The target was the Rho termination factor N-terminal domain-containing protein from Marinilactibacillus psychrotolerans.

Target sequence: MEDKQYVAVEYFRDMEDENTEYDFGTIYPREGVDVPEERIQSLLTGKNRRNKKMIMEIKRLDPKLSKEEELEALKVDELKELAEQKEVEYDSKTTKPQLIKALLEAKE

Starting antibody Fv, numbered sequentially along each chain: VH: EVQLVESGGGLVQPGGSLRLSCAASGFTVSDNPMHWVRQAPGKGLEWVGALFESGRTSYNSNLKSRFTISRDTSKNTVYLQMNSLRAEDTAVYYCARGGGLVGDYYFDYWGQGTLVTVSS VL: DIQMTQSPSSLSASVGDRVTITCRASESIIDDLSWYQQKPGKAPKLLIYNANNLQSGVPSRFSGSGSGTDFTLTISSLQPEDFATYYCKQEFMLPLTFGQGTKVEIK

The predicted pose of the binder on its target:
């Protein structure tokens, strides 16, 4: 069975994997690392130290894709939820690419 | 109620080996990060290493070639294998549980400690 | 490695005194800091986690503050059972590191 793929949607350091850093838009987990399902669910749901969704599920992507291209796999509703979590402004005229760009430029 | 009980300490000669045990009750050892911390007599606390939920380990760099942390989930016990012991390894060794949620690494429960003395 | 420096190394105080212990990190650890109390012959006990959260069962006279590099543990009114050694620990990155400790003694 092939693994699900996730993208980091918040910055975090994974101390359980040699201090690996994940920036917004980075594939989680890094190649070759197995992560327990309970940890995945904690990061997906916000039941974690930061009280935030730290990763989101995406369709499988070509690993050579840019962070922007990887975020295209998220639904607009998911991107809006992230914008609210990150306090990034948007309105009814904001396109999906504009929202992704704004999220990539947002400070934590 | 969460409890941690270390055992296996004692007197050992330089160059020797010793395995410490940390028997846990009130939780499953694979559900939390588990750590070893040591304290030389009259000195402060030094982190030795950790065994994470995934089975991955990490160690203080000055110890990683000589010390190994493992677990046996059927016995709900974490181990610290210490090899090539030196006088400076003389300390009380504590096991500690990482508490809280994913991403928290404060130690909410500690064992009573077990003394390791490395001396001729 | 992140170095944690506590001040003072020791202090003498009377019951009822306000006690302040500081901990400085060699680089920013944001709020990834915990405080522990250790009495002679005993294991450490968690007091404060994530810089300013009081652990369950710890008296409210204990409080933590600070962020970045400078952190403070305060005991608002020292009690007889508070004479102990106090340690801070950073958990921002591995290896986890402790301060050298602050011994609080009876005057």
């Amino acid at each position: 069975m092939e693994d699900k793929q996730y993208v980091a949607v918040e910055y975090f350091r994974d101390m359980e994997d040699e201090n690996t850093e994940y920036d917004f838009g980075t594939i989680y987990p890094r190649e070759g690392v197995d992560v327990p399902e309970e940890r995945i669910q904690s990061l997906l749901t916000g039941k974690n130290r930061r009280n935030k969704k730290m990763i989101m599920e995406i369709k499988r992507l070509d690993p050579k894709l840019s962070k922007e291209e990887e975020l295209e796999a998220l639904k607009v509703d998911e991107l809006k939820e992230l914008a609210e979590q990150k306090e990034v402004e948007y309105d009814s005229k904001t396109t999906k690419p504009q929202l992704i760009k704004a999220l990539l430029e947002a400070k934590e | 109620e969460v409890q941690l009980v270390e055992s296996g300490g004692g007197l050992v000669q330089p160059g020797g080996s010793l395995r410490l045990s940390c028997a846990a009750s009130g939780f499953t050892v694979s559900d939390n990060p588990m750590h070893w911390v040591r304290q030389a007599p009259g000195k402060g606390l030094e982190w030795v290493g950790a065994l994470f939920e995934s089975g991955r380990t990490s160690y203080n760099s000055n110890l990683k070639s000589r010390f190994t942390i493992s677990r046996d989930t059927s016995k709900n016990t974490v181990y610290l294998q210490m090899n090539s012991l030196r006088a400076e390894d003389t300390a009380v060794y504590y096991c500690a549980r990482g508490g809280g949620l994913v991403g928290d690494y404060y130690f909410d429960y500690w064992g009573q400690g077990t003394l390791v003395t490395v001396s001729s | 490695d992140i170095q944690m420096t506590q001040s003072p190394s020791s202090l003498s105080a009377s019951v009822g005194d306000r006690v302040t212990i500081t901990c400085r990190a060699s680089e920013s650890i944001i709020d990834d800091l915990s405080w522990y109390q250790q009495k002679p012959g005993k294991a450490p006990k968690l007091l404060i986690y994530n810089a300013n959260n009081l652990q369950s069962g710890v008296p409210s006279r204990f409080s933590g503050s600070g962020s970045g590099t400078d952190f403070t543990l305060t005991i608002s009114s020292l009690q007889p059972e508070d004479f102990a050694t106090y340690y801070c620990k950073q958990e921002f990155m591995l290896p986890l590191t402790f301060g050298q400790g602050t011994k609080v003694e009876i005057k």

Every structure and binding outcome here was computed, and nothing was measured.

The first candidate carried light M93->G, and its predicted affinity was much lower. In the parent, this CDR-L3 methionine lay against target R13. Glycine has no side chain to offer and makes a loop more flexible, and either change may have mattered. The candidate had no reliable pose from which to tell.

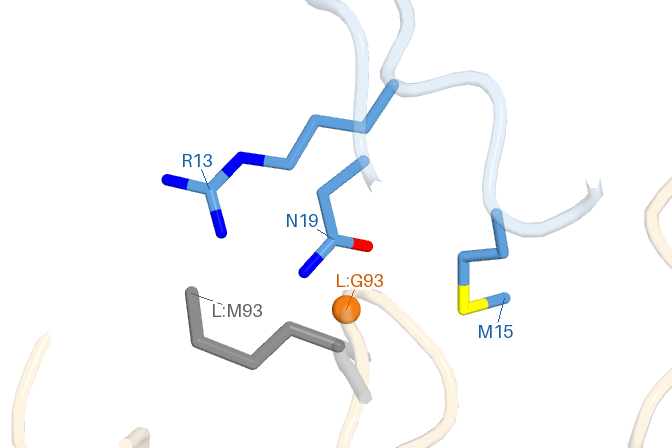
Light M93->G near target R13, M15 and N19, with the old side chain in gray, the new one in orange and target residues in blue. Each close-up shows one of several predicted models, with close polar atoms joined by dashes; some don't hold up in repeat predictions, and the text doesn't count them.

In the model, heavy F52->Y/D104->Q appeared to leave the binder far worse at binding the target. Heavy F52 in CDR-H2 had rested on target E16, while heavy D104 in CDR-H3 had packed against target R49 and formed a salt bridge with it. Neutral glutamine cannot preserve that charge pairing, and tyrosine adds a hydroxyl that needs room. The complex could not be placed with confidence, and the two effects could not be separated.

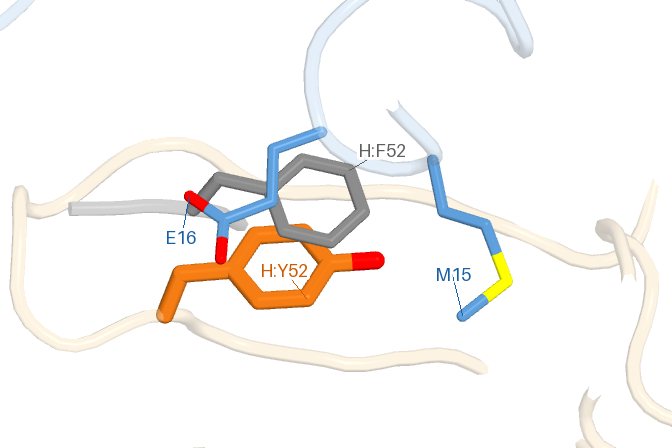
Heavy F52->Y beside target M15 and E16.

With light D31->P applied, predicted binding was sharply reduced. This CDR-L1 aspartate had made salt bridges with target R49 and R50, plus a backbone hydrogen bond to R49. Proline removes the charge and restricts the backbone, so it plausibly disturbed both kinds of interaction, though no dependable pose emerged.

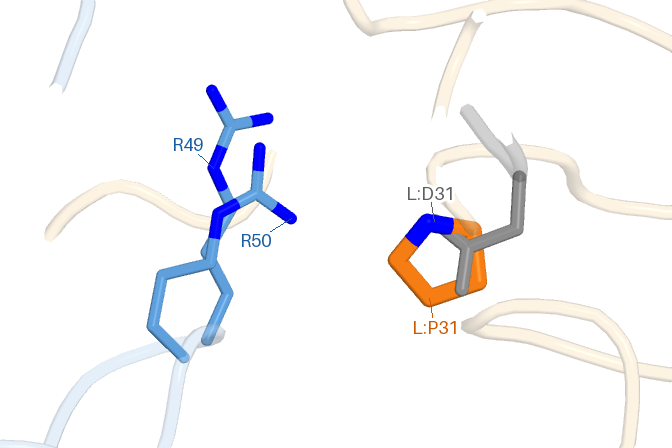
Light D31->P with target R49 and R50.

Once heavy F52->V was in the sequence, computed affinity was lower. Valine is hydrophobic like phenylalanine, but it is short and branched and may not have covered target E16 as the flat ring had. Its actual contacts were unknown because the pose was uncertain.

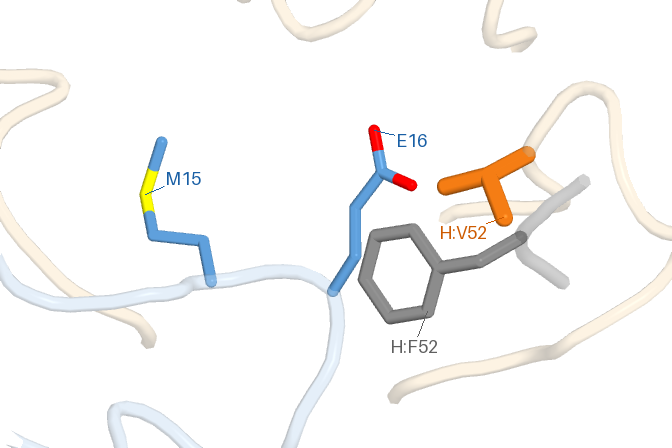
Heavy F52->V near target M15 and E16.

Light D31->W appeared to make the modelled binder worse at engaging the target. Tryptophan can stack against arginine, but it cannot reproduce the aspartate's salt bridges with target R49 and R50. Again, no trustworthy pose was found. Both replacements at this position had removed a negative charge, suggesting that the arginine pair favored an acidic partner.

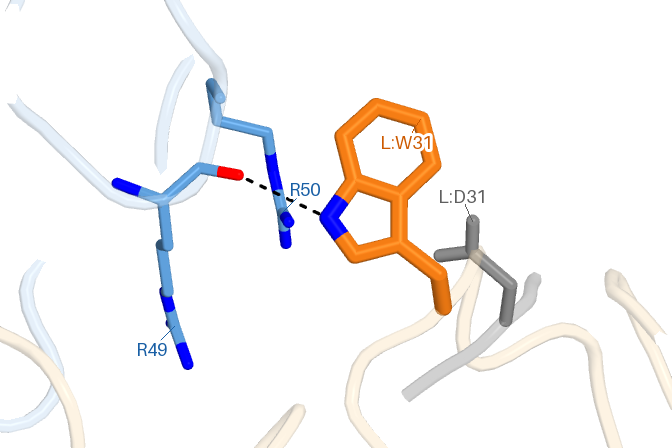
Light D31->W alongside target R49 and R50.

With heavy E53->P/G98->N applied, binding was predicted to be enhanced. Heavy E53 in CDR-H2 had placed a negative charge close to target E16, whereas the proline only grazed target E16 and P36. Position 98, in CDR-H3, made no consistent target contact before or after. Nearby, heavy R56 gained a salt bridge with target D17, but it also approached the like-charged target R30 and lost its hydrogen bond to the backbone of target D34. Light D31 and D32 lost their salt bridges with target R50.

Relief of the repulsion between acids was a plausible source of the gain, although neither replacement was tested alone. Both were carried forward in the new parent.

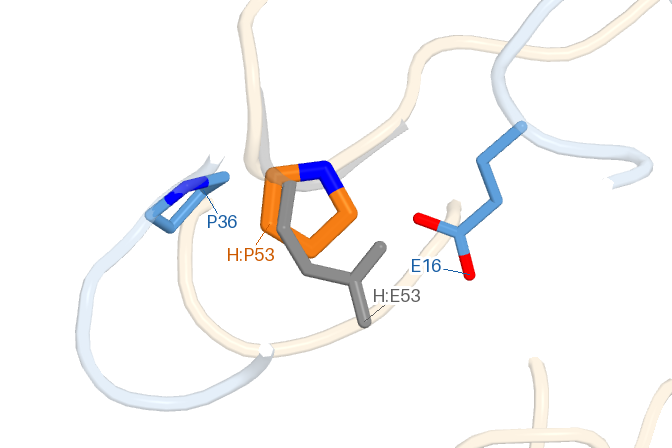
Heavy E53->P with target E16 and P36.

Once light L94->R was introduced, expected affinity was far lower. The CDR-L3 leucine had packed against target M15 and made a backbone hydrogen bond with target N19. Arginine gave up both to lie against target E18 and form a salt bridge with it. Light L96 picked up contact with M15 and the light-chain salt bridges to target R50 returned, but light F92 lost its backbone hydrogen bond to target R13, and heavy R56 stopped packing on target D17. The added charge pairs apparently did not make up for the loop's lost hydrogen bonds.

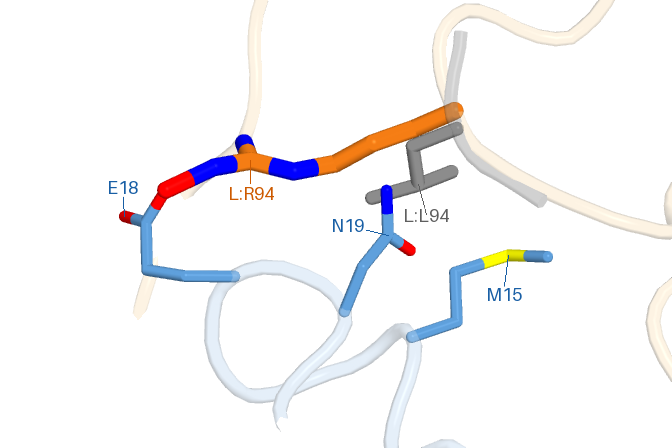
Light L94->R among target M15, E18 and N19.

In the model, heavy F52->N left the binder much worse at binding. Asparagine still touched target E16, and light D32 regained its salt bridge with target R50. However, heavy Y105 in CDR-H3 lost both its packing and its hydrogen bond with E16. This suggested that the phenylalanine ring helped organize the contacts around E16, a role that a smaller side chain, whether valine or asparagine, might not fill.

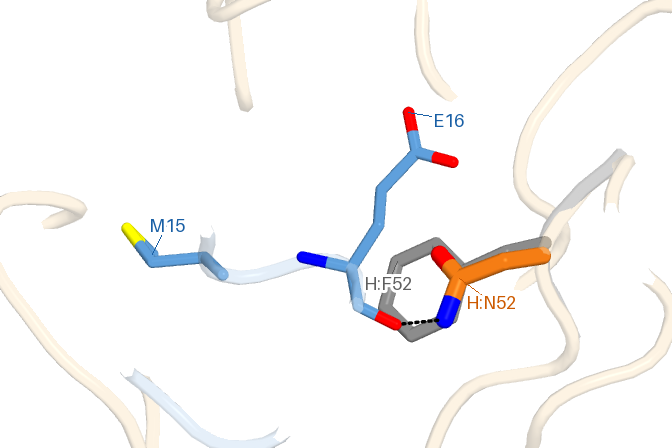
Heavy F52->N next to target M15 and E16.

With heavy G103->F in place, computed binding was enhanced. The CDR-H3 glycine had only brushed target R49, while phenylalanine settled against target F12, L43, N48, R50 and M54. F12, L43 and M54 offered a nonpolar surface well suited to an aromatic ring, and covering it probably explained the gain. This candidate became the parent.

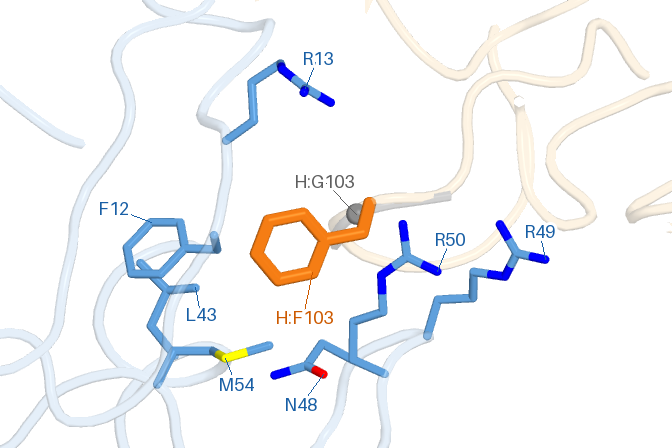
Heavy G103->F with target F12, R13, L43, N48, R49, R50 and M54.

Once heavy F103->D was in the sequence, predicted affinity was lower. Aspartate touched target N48 and R49 and hydrogen-bonded to the R49 backbone, but it left target F12, L43, R50 and M54. Neighboring heavy V102 also lost contact with N48. Even with arginines close by, a short acid seemed a poor trade for hydrophobic packing.

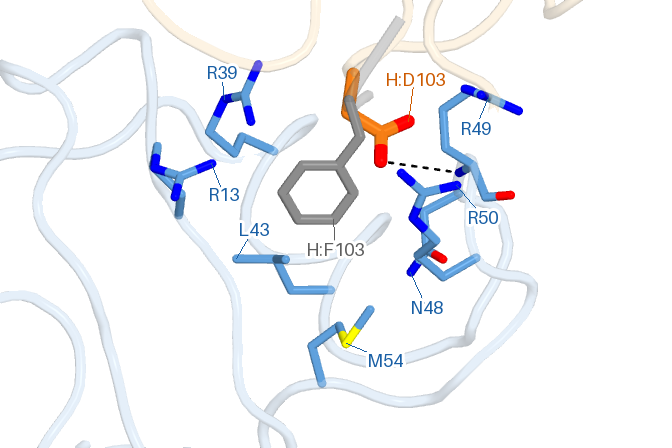
Heavy F103->D amid target R13, R39, L43, N48, R49, R50 and M54.

Heavy L101->I appeared to leave the modelled binder no better or worse at binding. Both side chains lay against target N48 and R49, so this CDR-H3 position seemed to tolerate a change in branching when size and hydrophobicity were preserved. The parent kept its leucine.

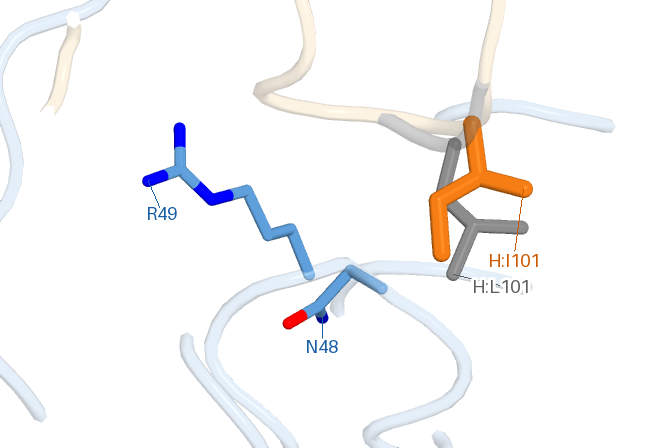
Heavy L101->I beside target N48 and R49.

With heavy V102->W applied, binding was predicted to be greatly reduced. The valine had fitted against target R39, S42 and N48, with its backbone hydrogen-bonded to that of target R49. Tryptophan kept that bond and the R39 contact, but it left S42 and N48 and reached target E16 instead. The large ring probably could not occupy the space that suited valine.

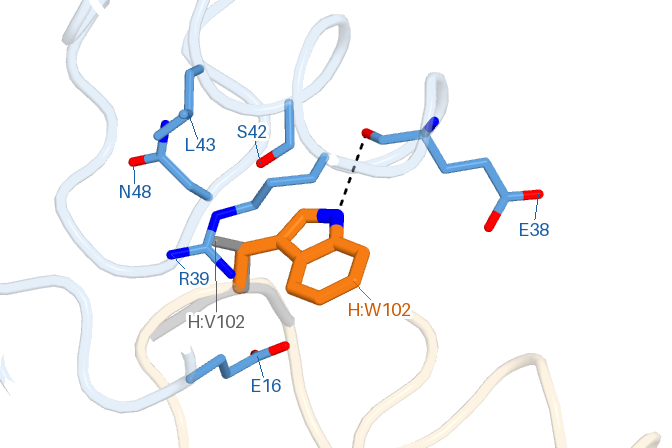
Heavy V102->W with target E16, E38, R39, S42, L43 and N48.

Once heavy S54->W and light L94->Y were combined, computed affinity was lower. The CDR-H2 serine had touched only target P36. Tryptophan spread over target E16, D17, V33 through P36, and R39, and hydrogen-bonded to E16. Light Y94 stayed on target M15 but lacked the backbone hydrogen bond to target N19. Meanwhile, heavy V102 lost contact with R39, heavy F103 traded target R50 for R49, and heavy D31 no longer sat near the like-charged target E38. The broader contact may have come at the expense of the existing fit, but neither replacement could be blamed individually.

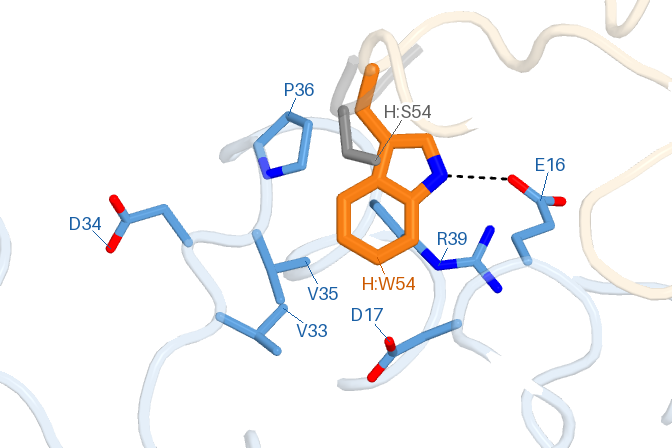
Heavy S54->W with target E16, D17, V33, D34, V35, P36 and R39.

In the model, heavy F103->N made the binder worse at binding the target. Asparagine formed a hydrogen bond with target R39, and heavy L101 gained contact with target K47, but the ring's packing against target F12, L43, N48, R50 and M54 was gone. As with aspartate, a polar bond apparently could not compensate for uncovering the nonpolar patch.

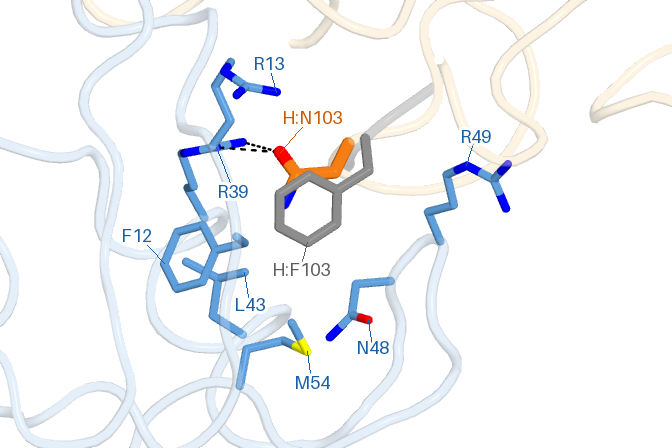
Heavy F103->N near target F12, R13, R39, L43, N48, R49 and M54.

With heavy F103->Y applied, expected binding was strongly reduced. Tyrosine retained target F12, L43 and M54, while exchanging target N48 and R50 for R49. Its hydroxyl may have been crowded or buried without a partner, which would fit a preference for a wholly nonpolar ring. The contacts alone did not explain so large a penalty.

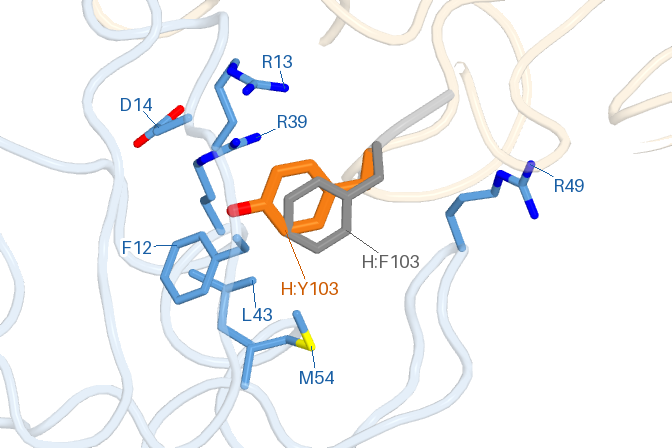
Heavy F103->Y among target F12, R13, D14, R39, L43, R49 and M54.

Once heavy V102->N/D104->N was in the sequence, predicted affinity was much lower. Heavy N102 lost target N48 but kept its packing on target R39 and S42 and its backbone bond with target R49, and it added hydrogen bonds to target E38 and R39. Heavy N104 still lay against R49, now without a salt bridge. Between them, heavy F103 shifted from N48 and target R50 toward R39, while heavy D31 lost its unfavorable proximity to E38. Both candidates that neutralized heavy D104 had fared poorly, hinting that its charge mattered, but each also carried another replacement.

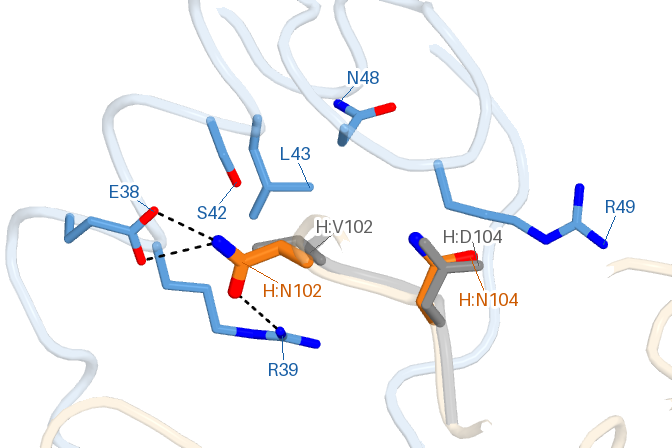
Heavy V102->N/D104->N with target E38, R39, S42, L43, N48 and R49.

Light N50->I appeared to leave the modelled binder worse at binding. The CDR-L2 asparagine had both packed against target R49 and hydrogen-bonded to it. Isoleucine preserved only the packing, so the missing polar partner for the arginine was the likely cause.

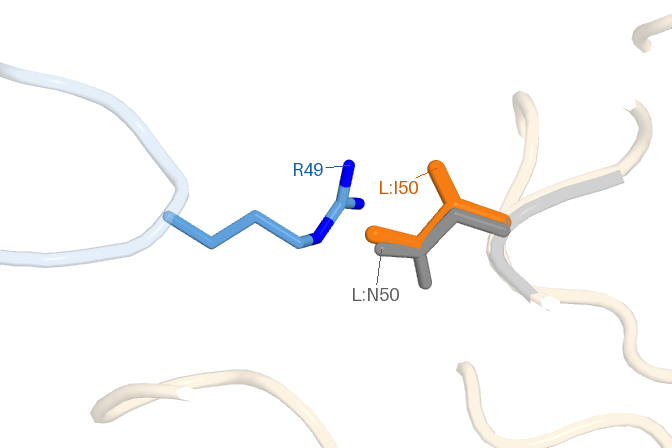
Light N50->I next to target R49.

With light L94->M applied, binding was predicted to be enhanced. Methionine kept both the packing on target M15 and the backbone hydrogen bond to target N19, a bond that the arginine and tyrosine candidates had lost. Its flexible, unbranched side chain may have fitted M15 more comfortably, though the unchanged contacts did not account for the gain. The replacement was kept.

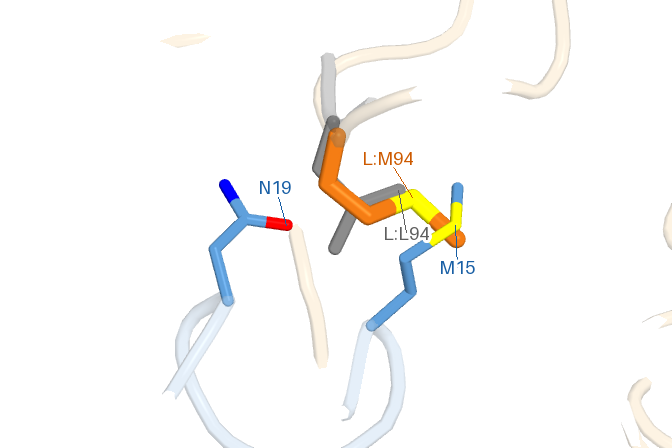
Light L94->M with target M15 and N19.

The best design thus combined heavy E53->P/G98->N/G103->F with light L94->M. It had a confidently modelled interface and was predicted to bind far better than the starting antibody.

Final sequence: VH: EVQLVESGGGLVQPGGSLRLSCAASGFTVSDNPMHWVRQAPGKGLEWVGALFPSGRTSYNSNLKSRFTISRDTSKNTVYLQMNSLRAEDTAVYYCARNGGLVFDYYFDYWGQGTLVTVSS VL: DIQMTQSPSSLSASVGDRVTITCRASESIIDDLSWYQQKPGKAPKLLIYNANNLQSGVPSRFSGSGSGTDFTLTISSLQPEDFATYYCKQEFMMPLTFGQGTKVEIK

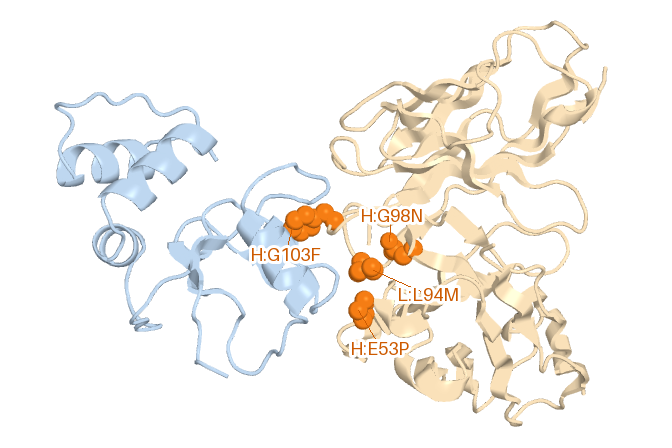
The whole final complex, with the target in pale blue, the binder in pale orange and the side chains that differ from the start as orange spheres.

Taken together, the predictions favored a binder that surrounded target R49 with acidic and polar partners while covering the nonpolar patch of target F12, L43 and M54. Around R49, that meant aspartate at light 31, asparagine at light 50 and probably aspartate at heavy 104, with light D32 adding an untested salt bridge. The patch was best served by phenylalanine at heavy 103, preceded by a compact valine at heavy 102 and either leucine or isoleucine at heavy 101.

Near target E16, the predictions favored phenylalanine at heavy 52, working alongside heavy Y105, and probably no negative charge at heavy 53. In CDR-L3, they favored methionine at light 93 against target R13, and methionine at light 94 against target M15 with the backbone bond to target N19 intact.

They argued against removing the acids facing R49, shrinking heavy F52 or light M93, enlarging heavy V102 to tryptophan, and placing polar groups at heavy 103, even a single hydroxyl. New hydrogen bonds and salt bridges repeatedly failed to improve predicted binding when existing packing or backbone bonds were lost along the way.